# Shaping a minibinder for a MoaD/ThiS family protein

The target was a MoaD/ThiS family protein from Rheinheimera, and the starting design was a helical, 92-residue minibinder with no convincing placement on it. All structures and binding outcomes here were computed, not measured.

Target sequence: MNQAPVTEVLFFASLREAMQIGNLKLTLTKPVEVKDLILMIAGQSALFAAALTERELLVAINEQLASQQSMVQPGDTIALFPPVTGG

Starting binder: EEEDEEEDAKRFLGFIAKMFRNQVSKPSKSENNKEALEWILKLFRTLKDDISNMSTSDLDKFLDPLEEVAKQNPDLKDVYEEFKKIVEEIKQ

Each variant was built from the running best and compared with it. Residues belong to the binder unless marked as the target's.

## 1. Asp8Glu/Ala36Gly

Asp8 sat in helix 1 and Ala36 in helix 2, neither with a definable partner. In prediction, this variant looked like a better binder than the start, and became the running best.

A clear pose emerged, with Glu8 salt-bridging target Arg16 and Gly36 grazing target Leu65. Glutamate's extra reach may have helped, though either swap could be responsible.

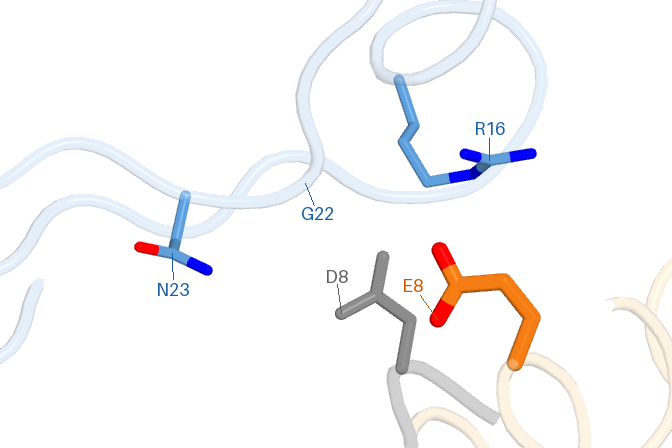
Asp8Glu, with the old side chain gray, the new one orange, and target Arg16, Gly22 and Asn23 blue. In every panel, a dashed line is a polar contact in that particular model; the discussion ignores those that don't recur across predictions.

## 2. Glu8Trp/Lys26Asn/Gly36Ile/Leu47Ile

Glu8 paired with target Arg16, loop residue Lys26 met target Gln64, Gly36 grazed target Leu65, and helix 2's Leu47 touched target Ala13, Phe81 and Pro82. As modeled, the swaps appeared to impair binding.

Trp8 lay against target Phe12, Arg16 and Gly22, and Ile36 against target Leu65. Those gains perhaps failed to offset position 8's lost salt bridge and thinner contacts at 26 and 47.

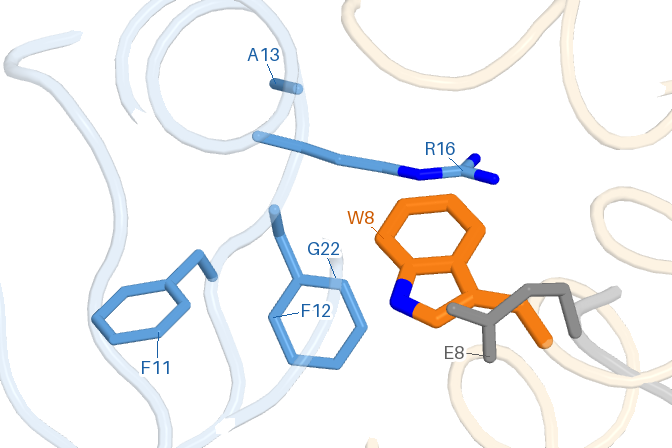
Glu8Trp by target Phe11, Phe12, Ala13, Arg16 and Gly22, with the old binder overlaid on the new pose.

## 3. Glu8Leu/Asn22Trp

Glu8 held target Arg16, while Asn22, further along helix 1, hydrogen-bonded to the backbone of target Glu63. By the model's reckoning, this variant was a far weaker binder than the running best.

No reliable pose remained, possibly because two polar anchors went at once.

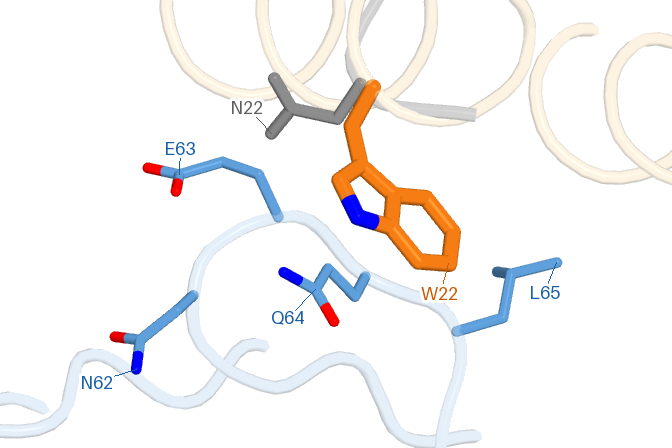
Asn22Trp beside target Asn62, Glu63, Gln64 and Leu65.

## 4. Glu8Met/Leu47Ile

Glu8 both packed and paired with target Arg16, and Leu47 met target Ala13, Phe81 and Pro82. Computed binding was essentially unaltered.

Met8 still leaned on target Arg16. Ile47 only brushed the surface, while Ile16 reached target Phe81 and Leu43 reached target Leu58. Extra packing may have compensated for the missing salt bridge.

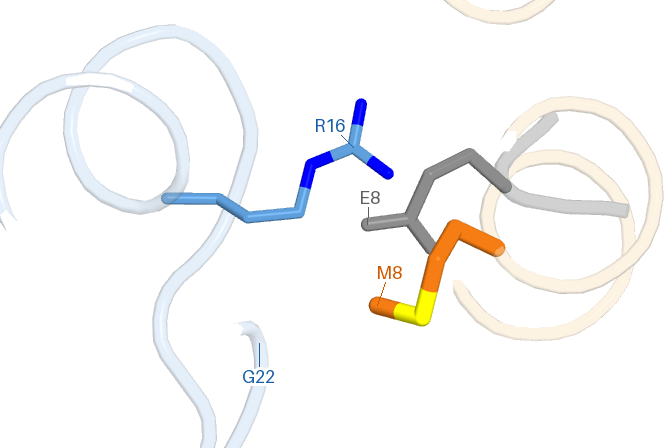
Glu8Met near target Arg16 and Gly22.

## 5. Arg11Phe/Lys18Tyr/Met19His/Thr46Tyr

Arg11 hydrogen-bonded to the target backbone at Phe11 and Gly22. Lys18 and Met19 touched target Glu63, Met19 also met target Ala60, and Thr46 met target Val84. Predicted binding trailed far behind that of the running best.

The placement became uncertain. Rigid rings may have fitted poorly, and phenylalanine cannot supply arginine's hydrogen bonds.

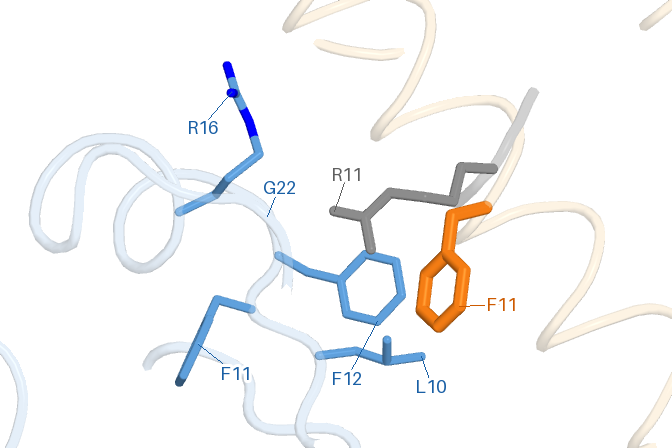
Arg11Phe overlaid on the earlier pose, by target Leu10, Phe11, Phe12, Arg16 and Gly22.

## 6. Glu8Gln/Phe15Asn

Glu8 paired with target Arg16, while Phe15 in helix 1 covered target Leu10, Phe12, Ala60, Glu63, Ala79 and Phe81. I'd call this pair a predicted loser by a wide margin.

The binder had no settled position. Polar asparagine probably suited that largely hydrophobic strand surface badly, although the lost charge may also have mattered.

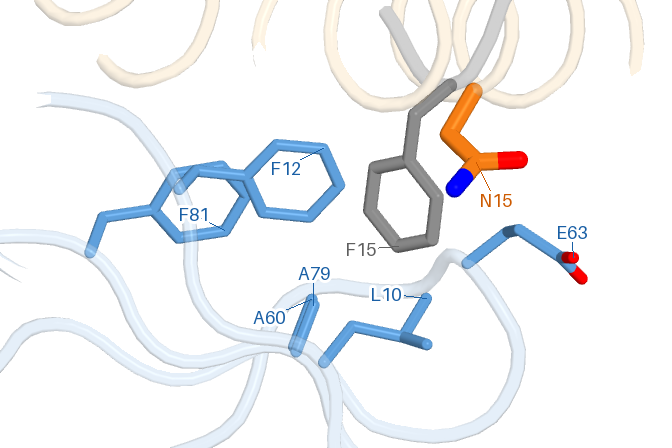
Phe15Asn overlaid on the earlier pose, among target Leu10, Phe12, Ala60, Glu63, Ala79 and Phe81.

## 7. Leu43Tyr/Leu47Tyr

Both helix 2 leucines rested on target Phe81, with Leu47 also reaching target Ala13 and Pro82. The modeled variant looked like a worse binder than the running best.

It could not be placed reliably, perhaps because the larger tyrosines crowded this face.

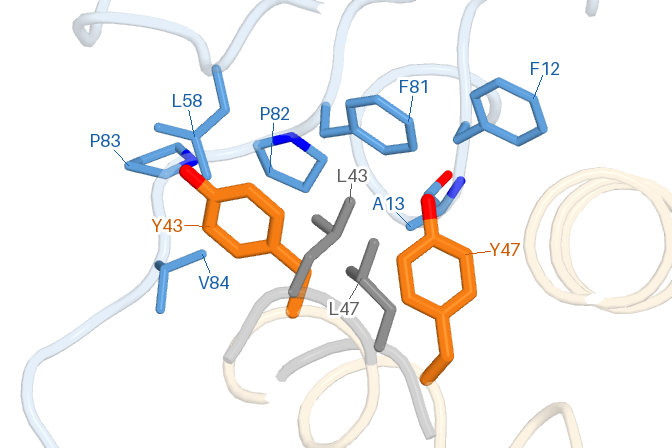
Leu43Tyr/Leu47Tyr overlaid on the earlier pose, near target Ala13, Leu58, Phe81 and Pro82.

## 8. Met19Leu/Leu43Phe

Met19 lay against target Ala60 and Glu63, and Leu43 against target Phe81. In the model, these swaps appeared to impair binding severely.

No clear pose survived. Both positions stayed hydrophobic, which suggests a problem of shape: branching at 19, a ring at 43, or both.

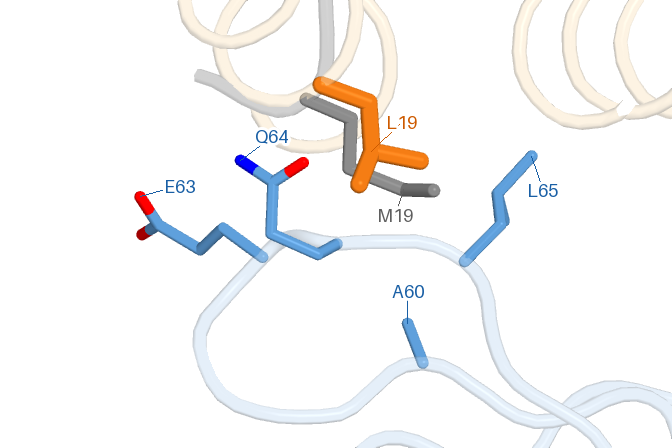
Met19Leu beside target Ala60, Glu63, Gln64 and Leu65.

## 9. Arg11Gln/Phe12Trp/Phe15Gln/Met19Glu

The binder's Arg11, Phe12 and Phe15 all touched the target's Phe12, while Met19 met target Ala60 and Glu63. The model rated this variant a much weaker binder.

Its position was unresolved. Glutamine at 15 likely sacrificed hydrophobic packing, and Glu19 may have repelled target Glu63.

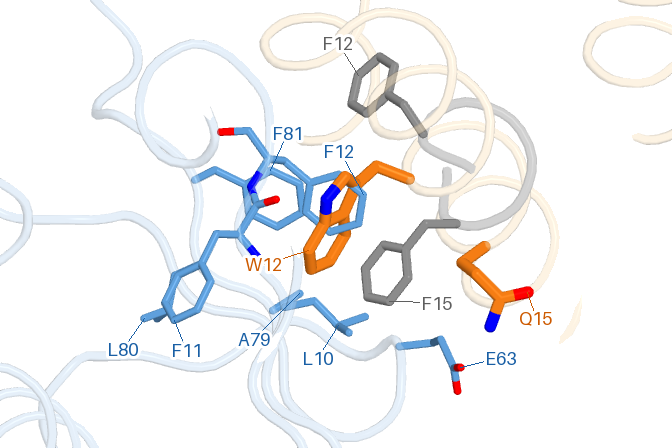
Phe15Gln and Phe12Trp overlaid on the earlier pose, by target Leu10, Phe12, Glu63, Ala79 and Phe81.

## 10. Leu47Gly

Leu47 contacted target Ala13, Phe81 and Pro82. Computed binding was far tighter, and this variant became the running best.

Gly47 merely skimmed target Ala13, but Leu43 gained target Leu58 and Thr46 gained target Pro82. Removing the side chain probably let helix 2 settle more snugly. A residue can make contacts and still obstruct its neighbors.

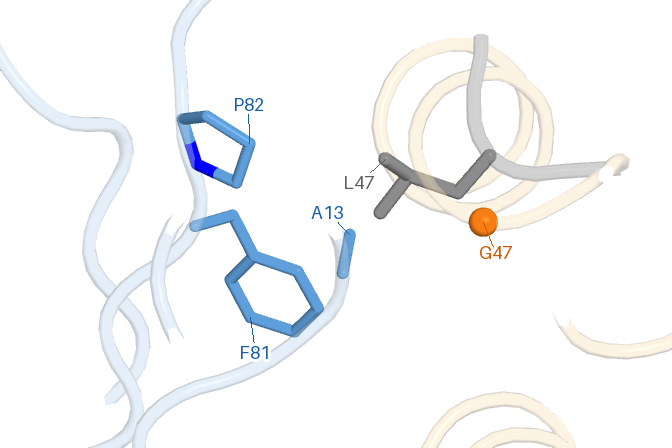
Leu47Gly facing target Ala13, Phe81 and Pro82.

## 11. Leu43Ile

Leu43 now sat against target Leu58 and Phe81. The variant's predicted binding resembled that of the running best, and the swap was not kept.

Ile43 retained both partners, as might be expected of an equally sized hydrophobe. Ile40 picked up target Leu65, while Met19 lost target Ala60 and Leu65, perhaps an even trade.

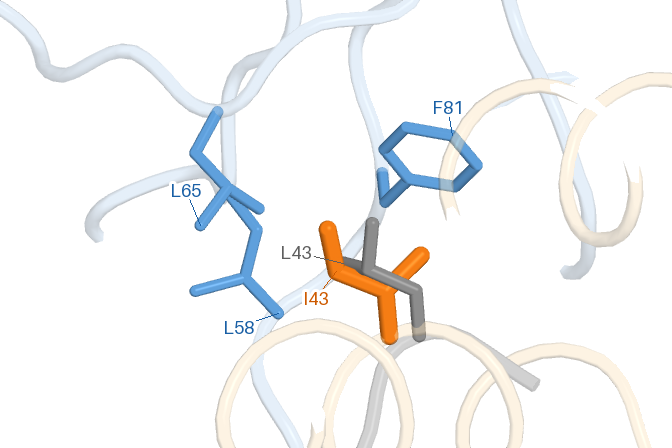
Leu43Ile among target Leu58, Leu65 and Phe81.

## 12. Glu8Asp/Leu43Ile/Thr46Gly/Ile86Val

Glu8 engaged target Arg16, Leu43 target Leu58 and Phe81, and Thr46 target Pro82. Ile86 in helix 4 had no lasting target contact. I'd call this set a heavy loser for predicted binding.

Asp8 kept the salt bridge without the packing, Gly46 hardly reached the target, and Arg11 lost its backbone hydrogen bonds. Since Leu43Ile alone was neutral, shortening residues 8 and 46 seemed the likelier cause.

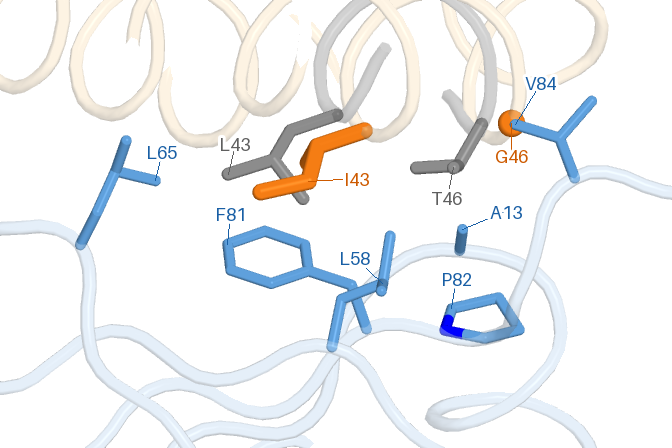
Leu43Ile and Thr46Gly near target Ala13, Leu58, Phe81, Pro82 and Val84.

## 13. Arg11Met/Phe12Met/Asn22Thr/Leu43Tyr

Arg11 and Asn22 hydrogen-bonded to the target's backbone, while the binder's Phe12 and Leu43 shared target Phe81. In prediction, this looked like a far worse binder than the running best.

It lacked a dependable pose, as had the other variants with a ring at 43. Lost hydrogen bonds could equally explain the result.

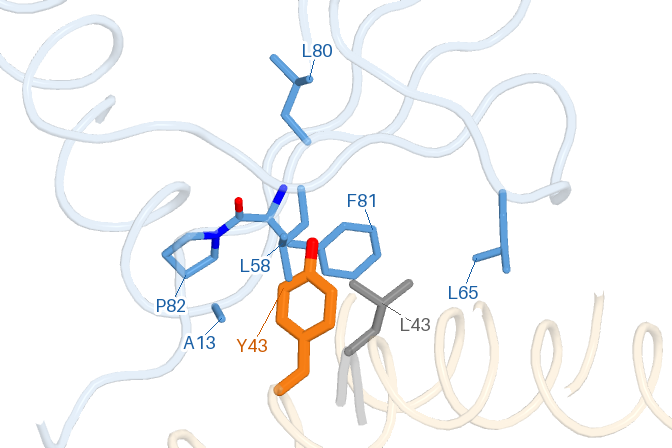
Leu43Tyr overlaid on the earlier pose, by target Leu58, Leu65, Phe81 and Pro82.

## 14. Phe15Ile/Trp39Leu/Leu43Ile/Asp50Gln

Phe15 covered the target's hydrophobic strands. In helix 2, Trp39 touched target Leu58 and Leu65, Leu43 touched target Leu58 and Phe81, and Asp50 lay near target Glu17. As modeled, the swaps appeared to enhance binding, and all were carried forward.

Ile15 kept target Phe12, Glu63 and Ala79, Leu39 kept target Leu65, and Ile43 kept both partners. Gln50 hydrogen-bonded to the backbone of target Ala13. Arg11 shifted into a salt bridge with target Glu8, and Met19 reached target Phe81. Relieving charge repulsion at 50 plausibly helped, but no variant isolated that change.

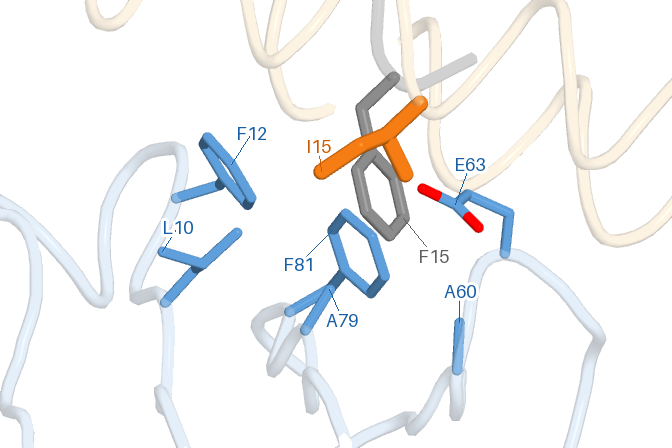
Phe15Ile among target Leu10, Phe12, Ala60, Glu63, Ala79 and Phe81.

## 15. Gln23Glu/Val79Ile

Gln23 in helix 1 just brushed target Leu65, and Val79 in helix 4 had no consistent target partner. By the model's reckoning, this was about as good a binder as the running best, which stayed in place.

The contacts were unchanged, so both positions were probably too peripheral for these modest swaps to matter.

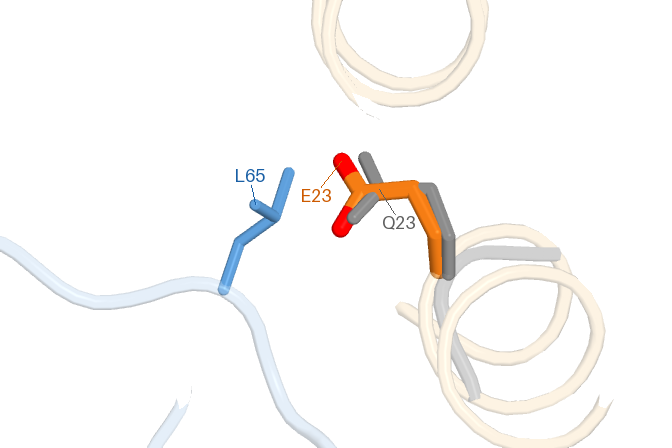
Gln23Glu beside target Leu65.

## 16. Glu8Gln/Phe12Gly/Ile15Val/Asn22Met

Glu8 paired with target Arg16, the binder's Phe12 and Ile15 pressed on target Phe12, and Asn22 met target Glu63 and Gln64. Computed binding was much weaker.

No trustworthy pose emerged, likely because helix 1 gave up hydrophobic bulk and polar anchors together.

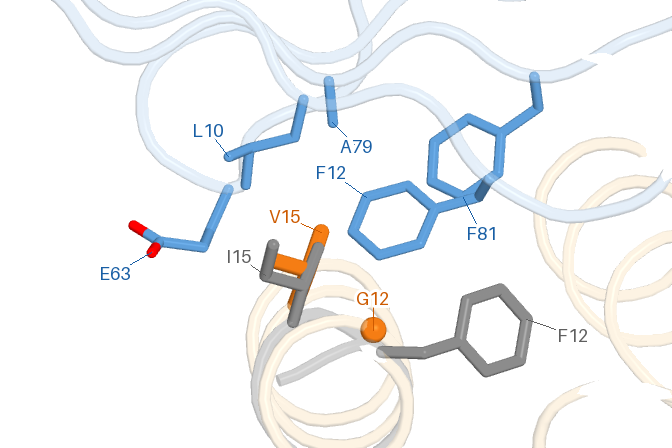
Ile15Val and Phe12Gly near target Leu10, Phe12, Glu63, Ala79 and Phe81.

## 17. Ile15Ser/Ile40Ala

Ile15 contacted target Phe12, Glu63 and Ala79, and Ile40 in helix 2 contacted target Leu65. Predicted binding fell far short of the running best's.

The placement was again uncertain. The smaller side chains presumably left hydrophobic surface uncovered beneath both helices.

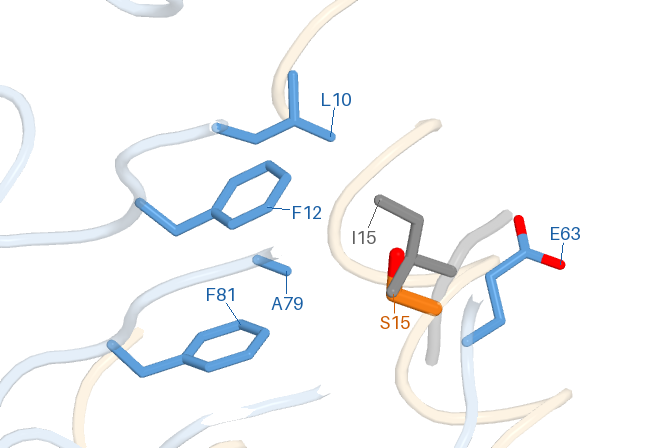
Ile15Ser facing target Leu10, Phe12, Glu63, Ala79 and Phe81.

## The final design

Variant 14 was the overall best, with a confidently modeled interface and far better predicted binding than the start. It carried Asp8Glu/Phe15Ile/Ala36Gly/Trp39Leu/Leu43Ile/Leu47Gly/Asp50Gln.

Final binder: EEEDEEEEAKRFLGIIAKMFRNQVSKPSKSENNKEGLELILKIFRTGKDQISNMSTSDLDKFLDPLEEVAKQNPDLKDVYEEFKKIVEEIKQ

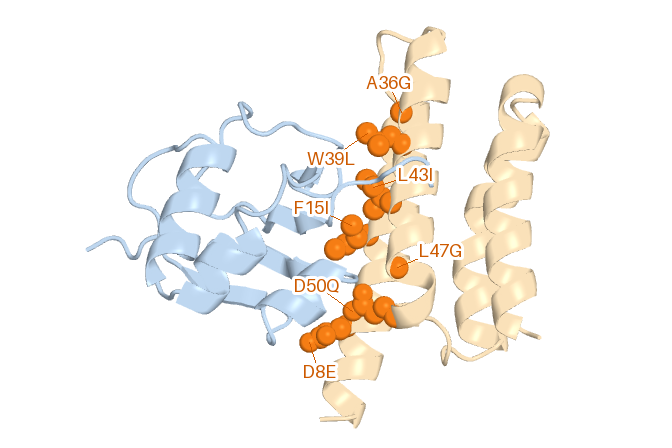
The final complex, with the target pale blue, the binder pale orange, and side chains that differ from the start as orange spheres.

## What this target wants

The predictions favor two helices laying hydrophobic side chains over target Phe12, Leu58, Ala60, Leu65, Ala79 and Phe81. The binder's helix 1 supplied Phe12, Ile15 and flexible Met19, and helix 2 supplied aliphatic Leu39, Ile40 and Ile43. The clearest single preference was for glycine at 47.

Around that core, they favor complementary polar groups: binder Glu8 against target Arg16, Arg11 against target Glu8, and Asn22 and Gln50 bonding to the target's backbone. Lys18 and Lys42 added packing against target Glu63 and Val84, respectively.

They disfavor polar residues at 15, aromatic rings at 43, bulk at 47, and removing several helix 1 anchors at once, though most of these warnings rest on combined swaps.